# Binder edits against an archease domain-containing protein

The target is an archease domain-containing protein from Candidatus Wolfebacteria.

Target sequence: MKTHRELDHPAELRIQVSGDTVEHLFVNAAEALADILSPNRYANIASTEHIRVESVDRDAALVDLLNELLTRSHTERSVFIPGTVTLSSAQDKMMVEAVMRRYIVPAFEEDIKAVTSRDVNIARKDGVYQTSIKFDL

Starting binder: MQFDFHHKSGAYIEIIIDEDAGTLEITTPNITYYFRIRADGTEEERERLFRVFYRIFRRLFRALASR

Computed backbone of the complex, before any changes:
Amino acid sequence: MKTHRELDHPAELRIQVSGDTVEHLFVNAAEALADILSPNRYANIASTEHIRVESVDRDAALVDLLNELLTRSHTERSVFIPGTVTLSSAQDKMMVEAVMRRYIVPAFEEDIKAVTSRDVNIARKDGVYQTSIKFDL
Amino acid sequence: MQFDFHHKSGAYIEIIIDEDAGTLEITTPNITYYFRIRADGTEEERERLFRVFYRIFRRLFRALASR
């Protein structure tokens, strides 16, 4: 059970993200994270990277990918812009491979602490995949 | 209060502010951002939230204006 103090800090950033495929939803979510962390994508290009996560299902995979991107962004003072995202299944696990372009952000502000899993539930509605994602500030 | 910015290409930004609920919402075709501020939150939390809001709004508005 979380403490009473956590309940008293209700400043929230939440997004509703959608895509016509689950892979496109992942791309759009990573794009949204990049915009949240740094809107200026004209900084120095550093590299193209492959980021891989392995999770129990696609909901966990989305959270794990976003938290990996967040951690790397903080460590490397960078923002990661998604290219392609590929999902595959093996041995009861969900595998994600994301091709990312890394851009250095000289004046990086660590405004986001974590991506939480509580509200992530990828569902198809009216031909479109969608989910909510909550960010801890 | 509501702002709507639409481009003939299909790009758009919709902003909804609800002062009574303390909420602010930016909607684009694939992503809706929801910001919630309560009066009893810390000033630091509010500053971070507004900083994020401003970064997102500037990027989206510049993209729309450059079309």

All structures and changes in binding described here are computed, not measured.

## The binder's strand and helix

Step 1 puts R38L, T42V and V52A into the starting design, and predicted binding falls. In the binder's loop, L38 keeps the contact with target P10 and adds H9, while V42 only grazes target H4. In its helix, the shorter A52 leaves target I36 and D111 for E110, and binder R51 loses its salt bridge to D111. The helix may be seated less well, but no single edit can be blamed.

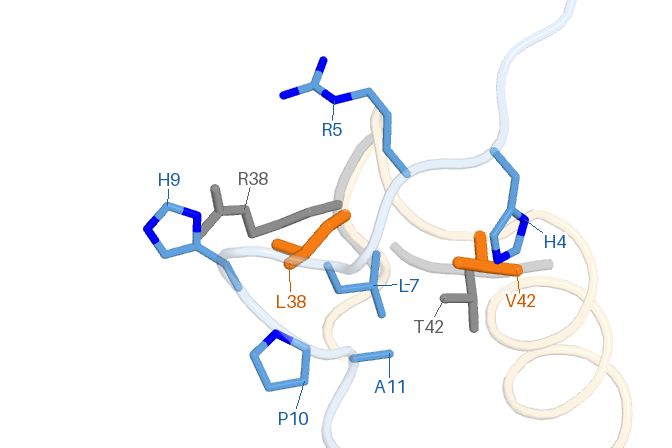
R38L and T42V near target H4, H9 and P10, with old side chains gray, new ones orange and target residues blue. Dashes in these pictures mark polar contacts in a single prediction; the text follows the consensus of the predictions, so the two can differ.

In step 2, the N30Y, I31T, F35G, R36H variant is a weaker predicted binder than the working design, still the starting sequence. Binder Y30 and H36 keep the backbone hydrogen bonds to target S18 and E12, and T31 trades target A32 for I15. G35 has no side chain to cover target L13, a plausible cost even though binder F53 now reaches that residue.

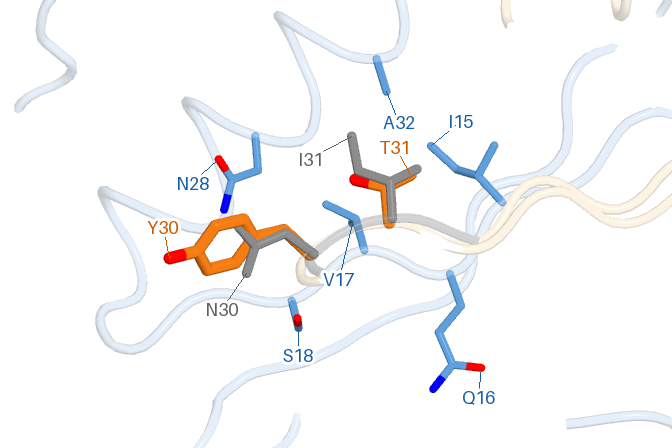
N30Y and I31T beside target I15, S18, N28 and A32.

Step 3 compares Y34R, R48F, R51H and R55K with the working design, and the variant is modelled to bind less tightly. Binder R34 still pairs with target R14, and F48 moves from target D111 to E110 and L137. H51 hydrogen-bonds to target E109, while K55 retains only target P39. Both salt bridges to target D111 disappear, suggesting that this acidic loop is better served by the arginines.

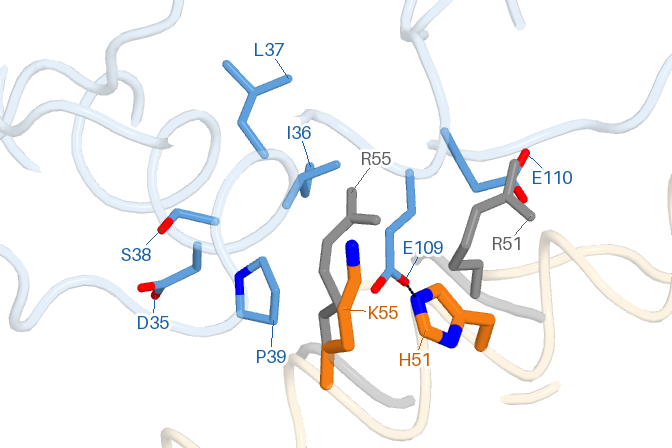
R55K and R51H near target I36, P39 and E109.

## The loop beside target P10 and its neighbors

For R38A, in step 4, binding is expected to be stronger than the working design's. Binder R38 lay against target P10, whereas alanine touches both P10 and A11, and binder R36 gains a contact with target H9. A small nonpolar side chain probably lets the loop settle closer. R38A is carried forward.

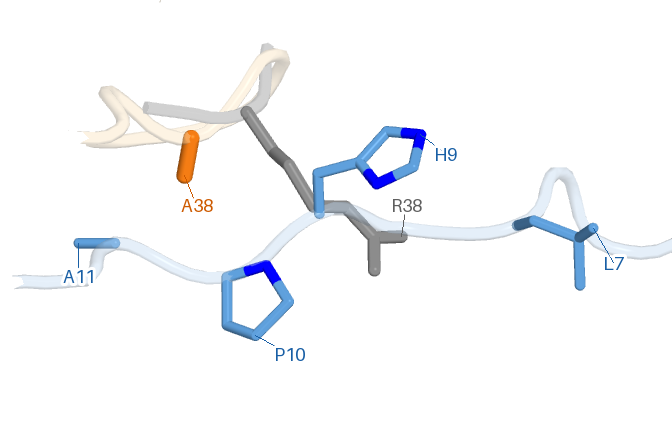
R38A beside target H9, P10 and A11.

Step 5 combines Y33F, F35Y, R36Y and A38E, a large setback in predicted binding. The variant has no reliable modelled position on the target, so only the old contacts offer clues. The edits remove the binder Y33 hydroxyl, which could bond to target D35, and the R36 salt bridge to target E12. They also add polar groups beside target L13 and P10.

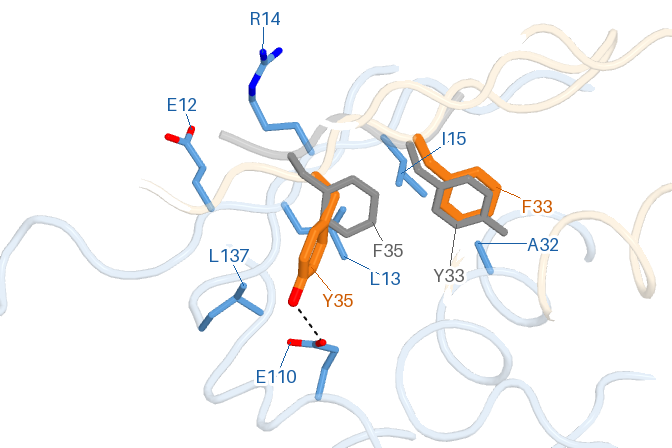
Y33F and F35Y near target L13, I15 and A32.

Step 6, with N30D, A38L, R48Q and L49F, probably gives a far worse binder. Again the complex cannot be modelled with confidence. The original binder residues met target S18 and N28 (N30), P10 and A11 (A38), D111 (R48) and L137 (L49). Added bulk at 38 and 49 could crowd the interface, but the cause is unresolved.

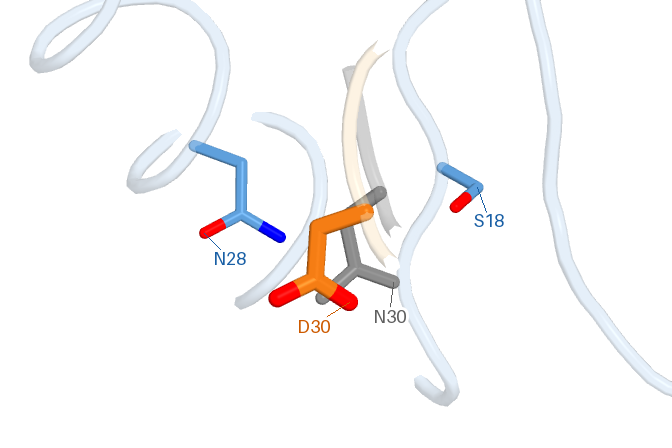
N30D beside target S18 and N28.

## Charged and polar positions

In step 7, introducing R36E, R48Y and R58K impairs predicted binding. Binder R36 paired with target E12 through both its backbone and a salt bridge, whereas E36 sets one negative charge near another. Y48 leaves target D111 to hydrogen-bond with E110, and K58 loses the bond to target N40. The charge reversal is a likely contributor, though it is not tested alone.

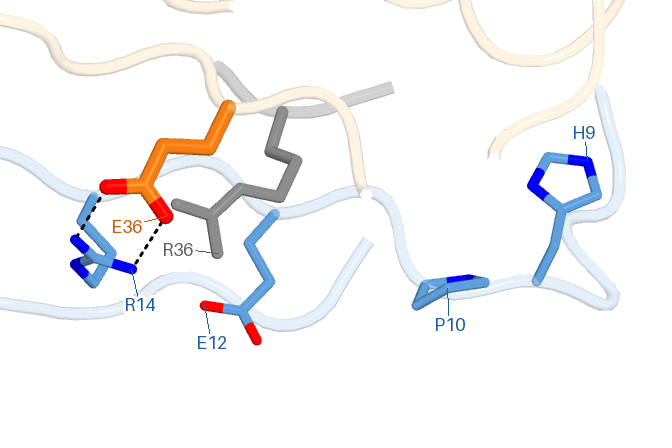
R36E near target H9, E12 and R14.

The N30T variant of step 8 is predicted to be a weaker binder than the working design. Threonine, in the loop leading into the binder's strand, keeps the hydrogen bonds to target S18 but loses asparagine's contact with target N28. Binder I56 also leaves target D35. These lost contacts may account for the decline.

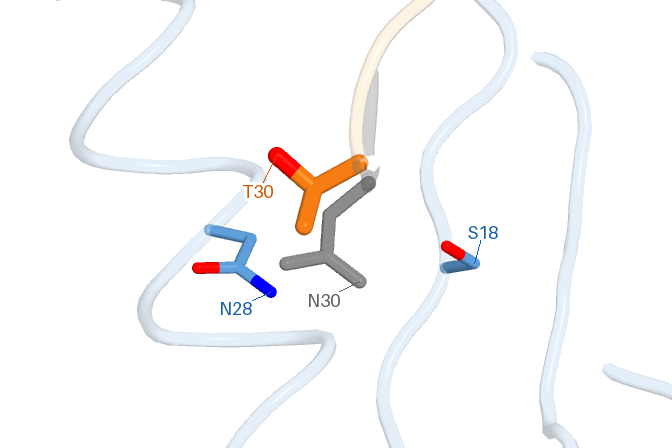
N30T beside target S18 and N28.

## Packing along the strand and helix

Step 9 sets I31V, Y34F, G41A and E45T against the working design, and the variant is computed to bind more tightly. On the binder's strand, V31 keeps target I15 and A32 while releasing N28, and F34 meets target R14 as tyrosine did. Positions 41 and 45 had no steady contact, but loop residue A41 now brushes target P10 and helix residue T45 rests against it.

Binder A38 also gains a backbone hydrogen bond to target P10, and L49 contacts target A11. A closer fit here may explain the gain, although the edits cannot be separated. All are carried forward.

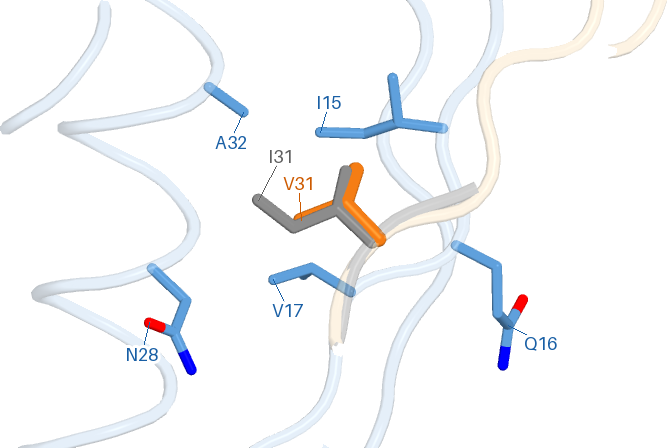
I31V among target I15, V17, N28 and A32.

With R48Y, in step 10, expected binding is on par with the working design's. Tyrosine lies against target D111 as arginine did, while binder R51 switches its salt bridge from D111 to target E109. Position 48 seems not to need a positive charge. The working design retains R48.

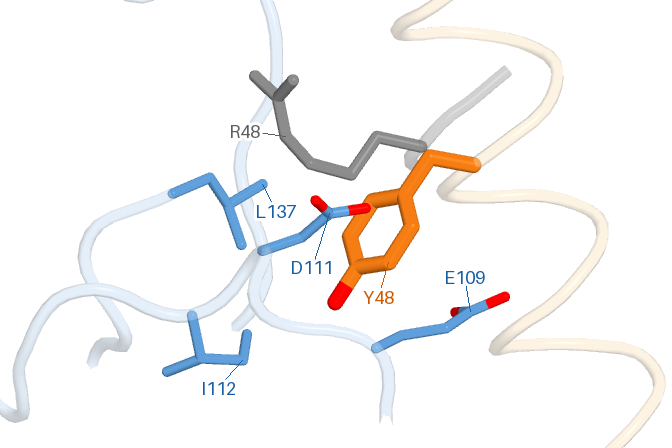
R48Y near target E109, D111 and L137.

Step 11 makes R59K in the binder's helix, a step backward in predicted binding. Lysine preserves the salt bridge to target D35 and the contact with P39, and it avoids arginine's closeness to the like-charged target R41. The contacts do not explain the loss.

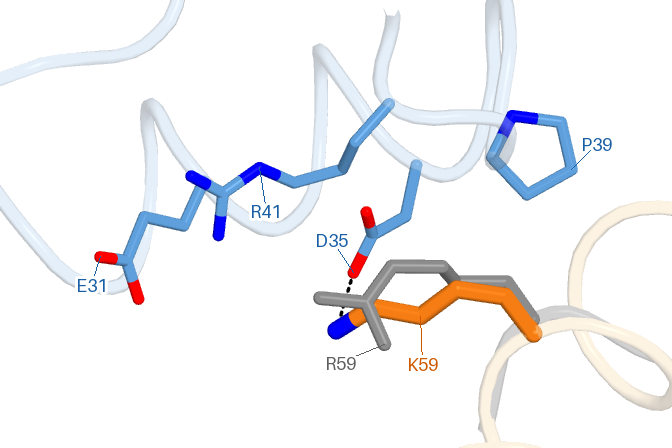
R59K near target D35, P39 and R41.

Step 12, with Y33N, D40E and R59L, is likely a far worse binder, and it yields no dependable model of the complex. Binder Y33 covered a nonpolar patch of target L13, I15, A32 and I36, which a small polar asparagine is poorly suited to fill. L59 cannot form the salt bridge to target D35, while binder D40 had no steady contact to lose. The changes at 33 and 59 are the likelier causes.

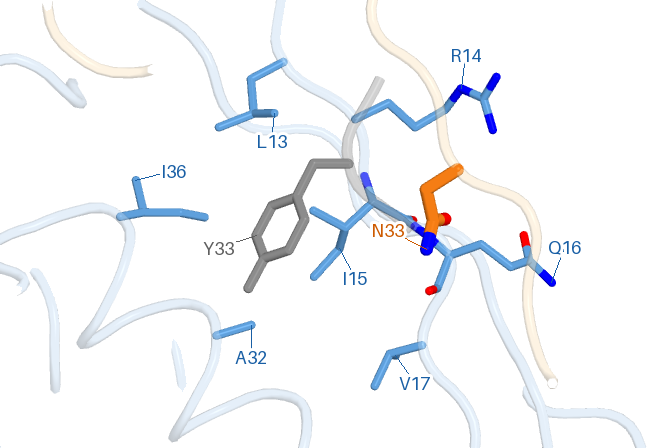
Y33N near target L13, I15, A32 and I36, with the variant laid onto the earlier design's pose.

In step 13, adding F34M, A38S, D40Y and L49Q reduces predicted binding. Binder M34 keeps target R14 and adds I15, Q49 still meets target A11, and Y40 only skims target E6 and L7. S38, however, loses alanine's backbone bond and packing with target P10, and binder T45 leaves P10 too. Loosening at this end is a plausible explanation.

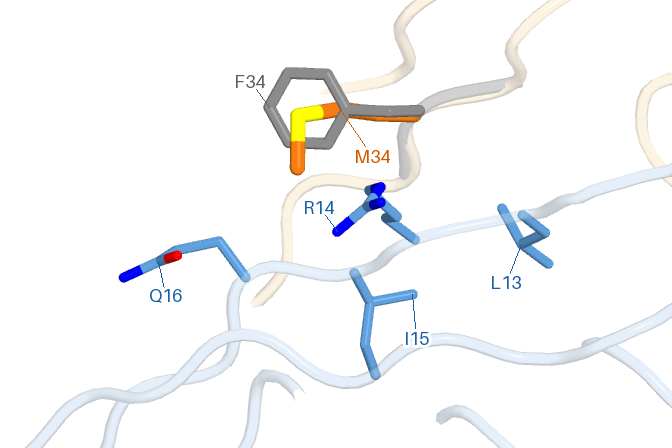
F34M beside target R14 and I15.

## The strand near target S18 and the helix face

The N30L variant of step 14 is modelled as a weaker binder than the working design. Asparagine hydrogen-bonded to target S18 and touched N28, whereas leucine makes only glancing contact with target Q16, V17 and S18. Binder V31 also loses target I15, so this end of the strand pairing appears to fray.

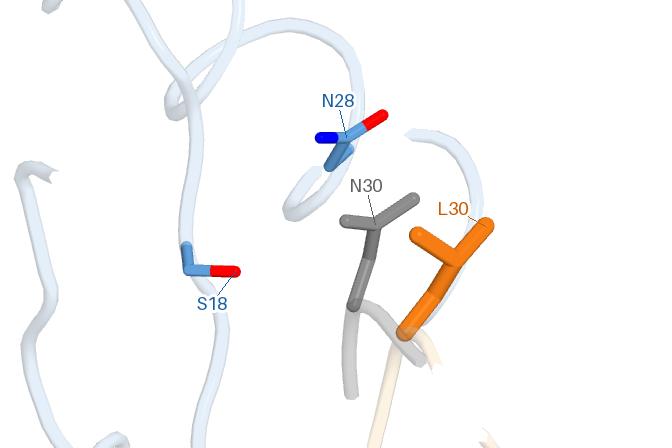
N30L beside target S18 and N28.

Step 15 compares N30T, D40N and I56V with the working design, and the variant is predicted to bind more tightly. Binder T30 now keeps both the bonds to target S18 and the contact with N28, and V31 gains target V17. N40, like the aspartate it replaces, has no steady partner, and V56 keeps isoleucine's contact with target I36.

Since N30T alone lowered predicted binding in step 8, either the accompanying edits supply the gain or threonine's effect depends on its background. The whole set is carried forward.

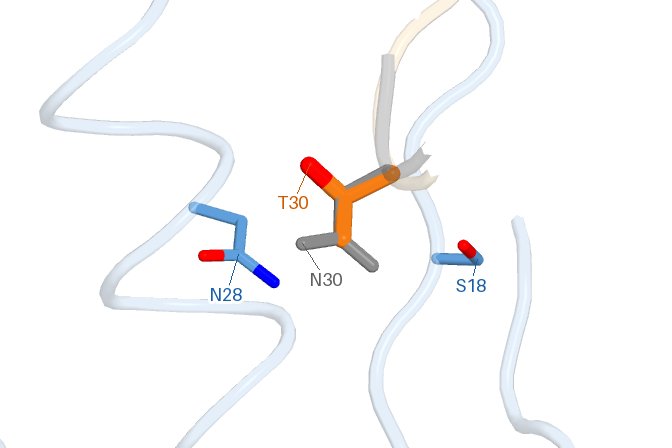
N30T beside target S18 and N28.

For T32I, in step 16, binding is expected to match the working design's. Either residue pairs with target Q16 through the binder's backbone, which probably explains why the side chain matters little. T32 stays.

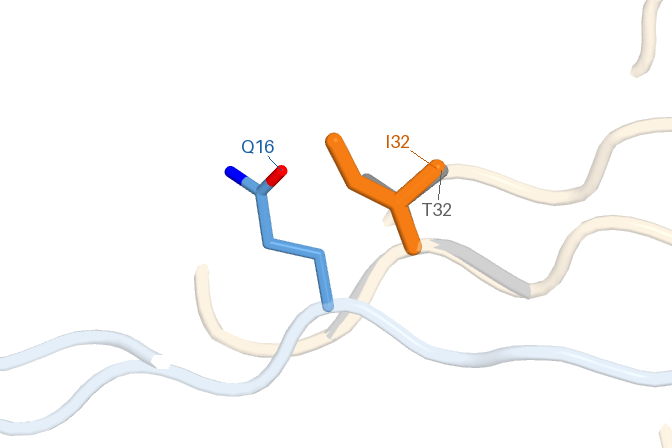
T32I beside target Q16.

In step 17, V52F is a large loss in predicted binding. Binder V52 sat against target D111, whereas phenylalanine meets target I36 and E110. Binder R48 and R51 both lose D111, with R48 turning to E110. Alanine brought a similar shift in step 1, suggesting that valine's intermediate size seats the helix well.

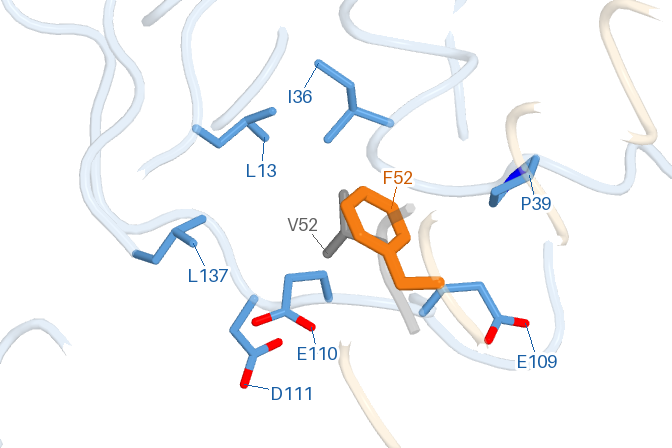
V52F near target I36, E110 and D111.

## The overall interface

The best design is that of step 15, which carries N30T, I31V, Y34F, R38A, D40N, G41A, E45T and I56V. It is predicted to bind far better than the starting design, and its interface is modelled with confidence.

Final binder: MQFDFHHKSGAYIEIIIDEDAGTLEITTPTVTYFFRIAANATEETRERLFRVFYRVFRRLFRALASR

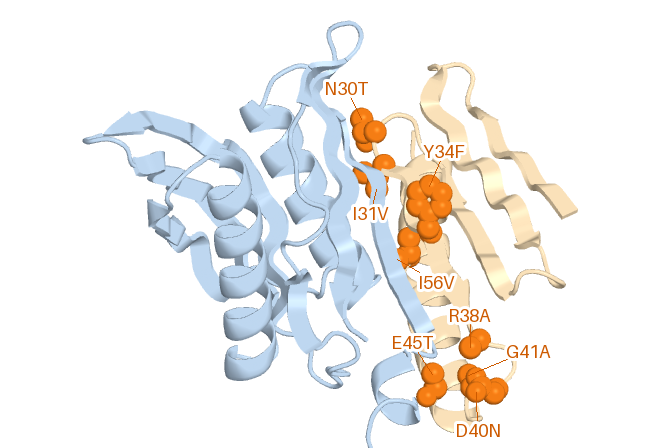
The final complex, with the target pale blue, the binder pale orange and side chains that differ from the start as orange spheres.

The predictions favor a binder strand whose backbone pairs with target S18, Q16, R14, E12 and P10 through positions 30, 32, 34, 36 and 38. Binder V31, Y33, F35 and V56 cover the nonpolar surface of target L13, I15, V17, A32 and I36. Position 38 favors alanine, with T45 and L49 alongside it against target P10 and A11. Position 30 accommodates asparagine or, in some backgrounds, threonine.

The best models place binder arginines opposite the target's acids: R36 at E12, R51 and R55 at D111, and R59 at D35. Valine suits binder position 52, while 32 tolerates isoleucine and 48 tolerates tyrosine.

Single edits argue against leucine at binder position 30, phenylalanine at 52 and lysine at 59. Less directly, the combined edits argue against an acid at 36 and against removing the aromatic rings at 33 and 35.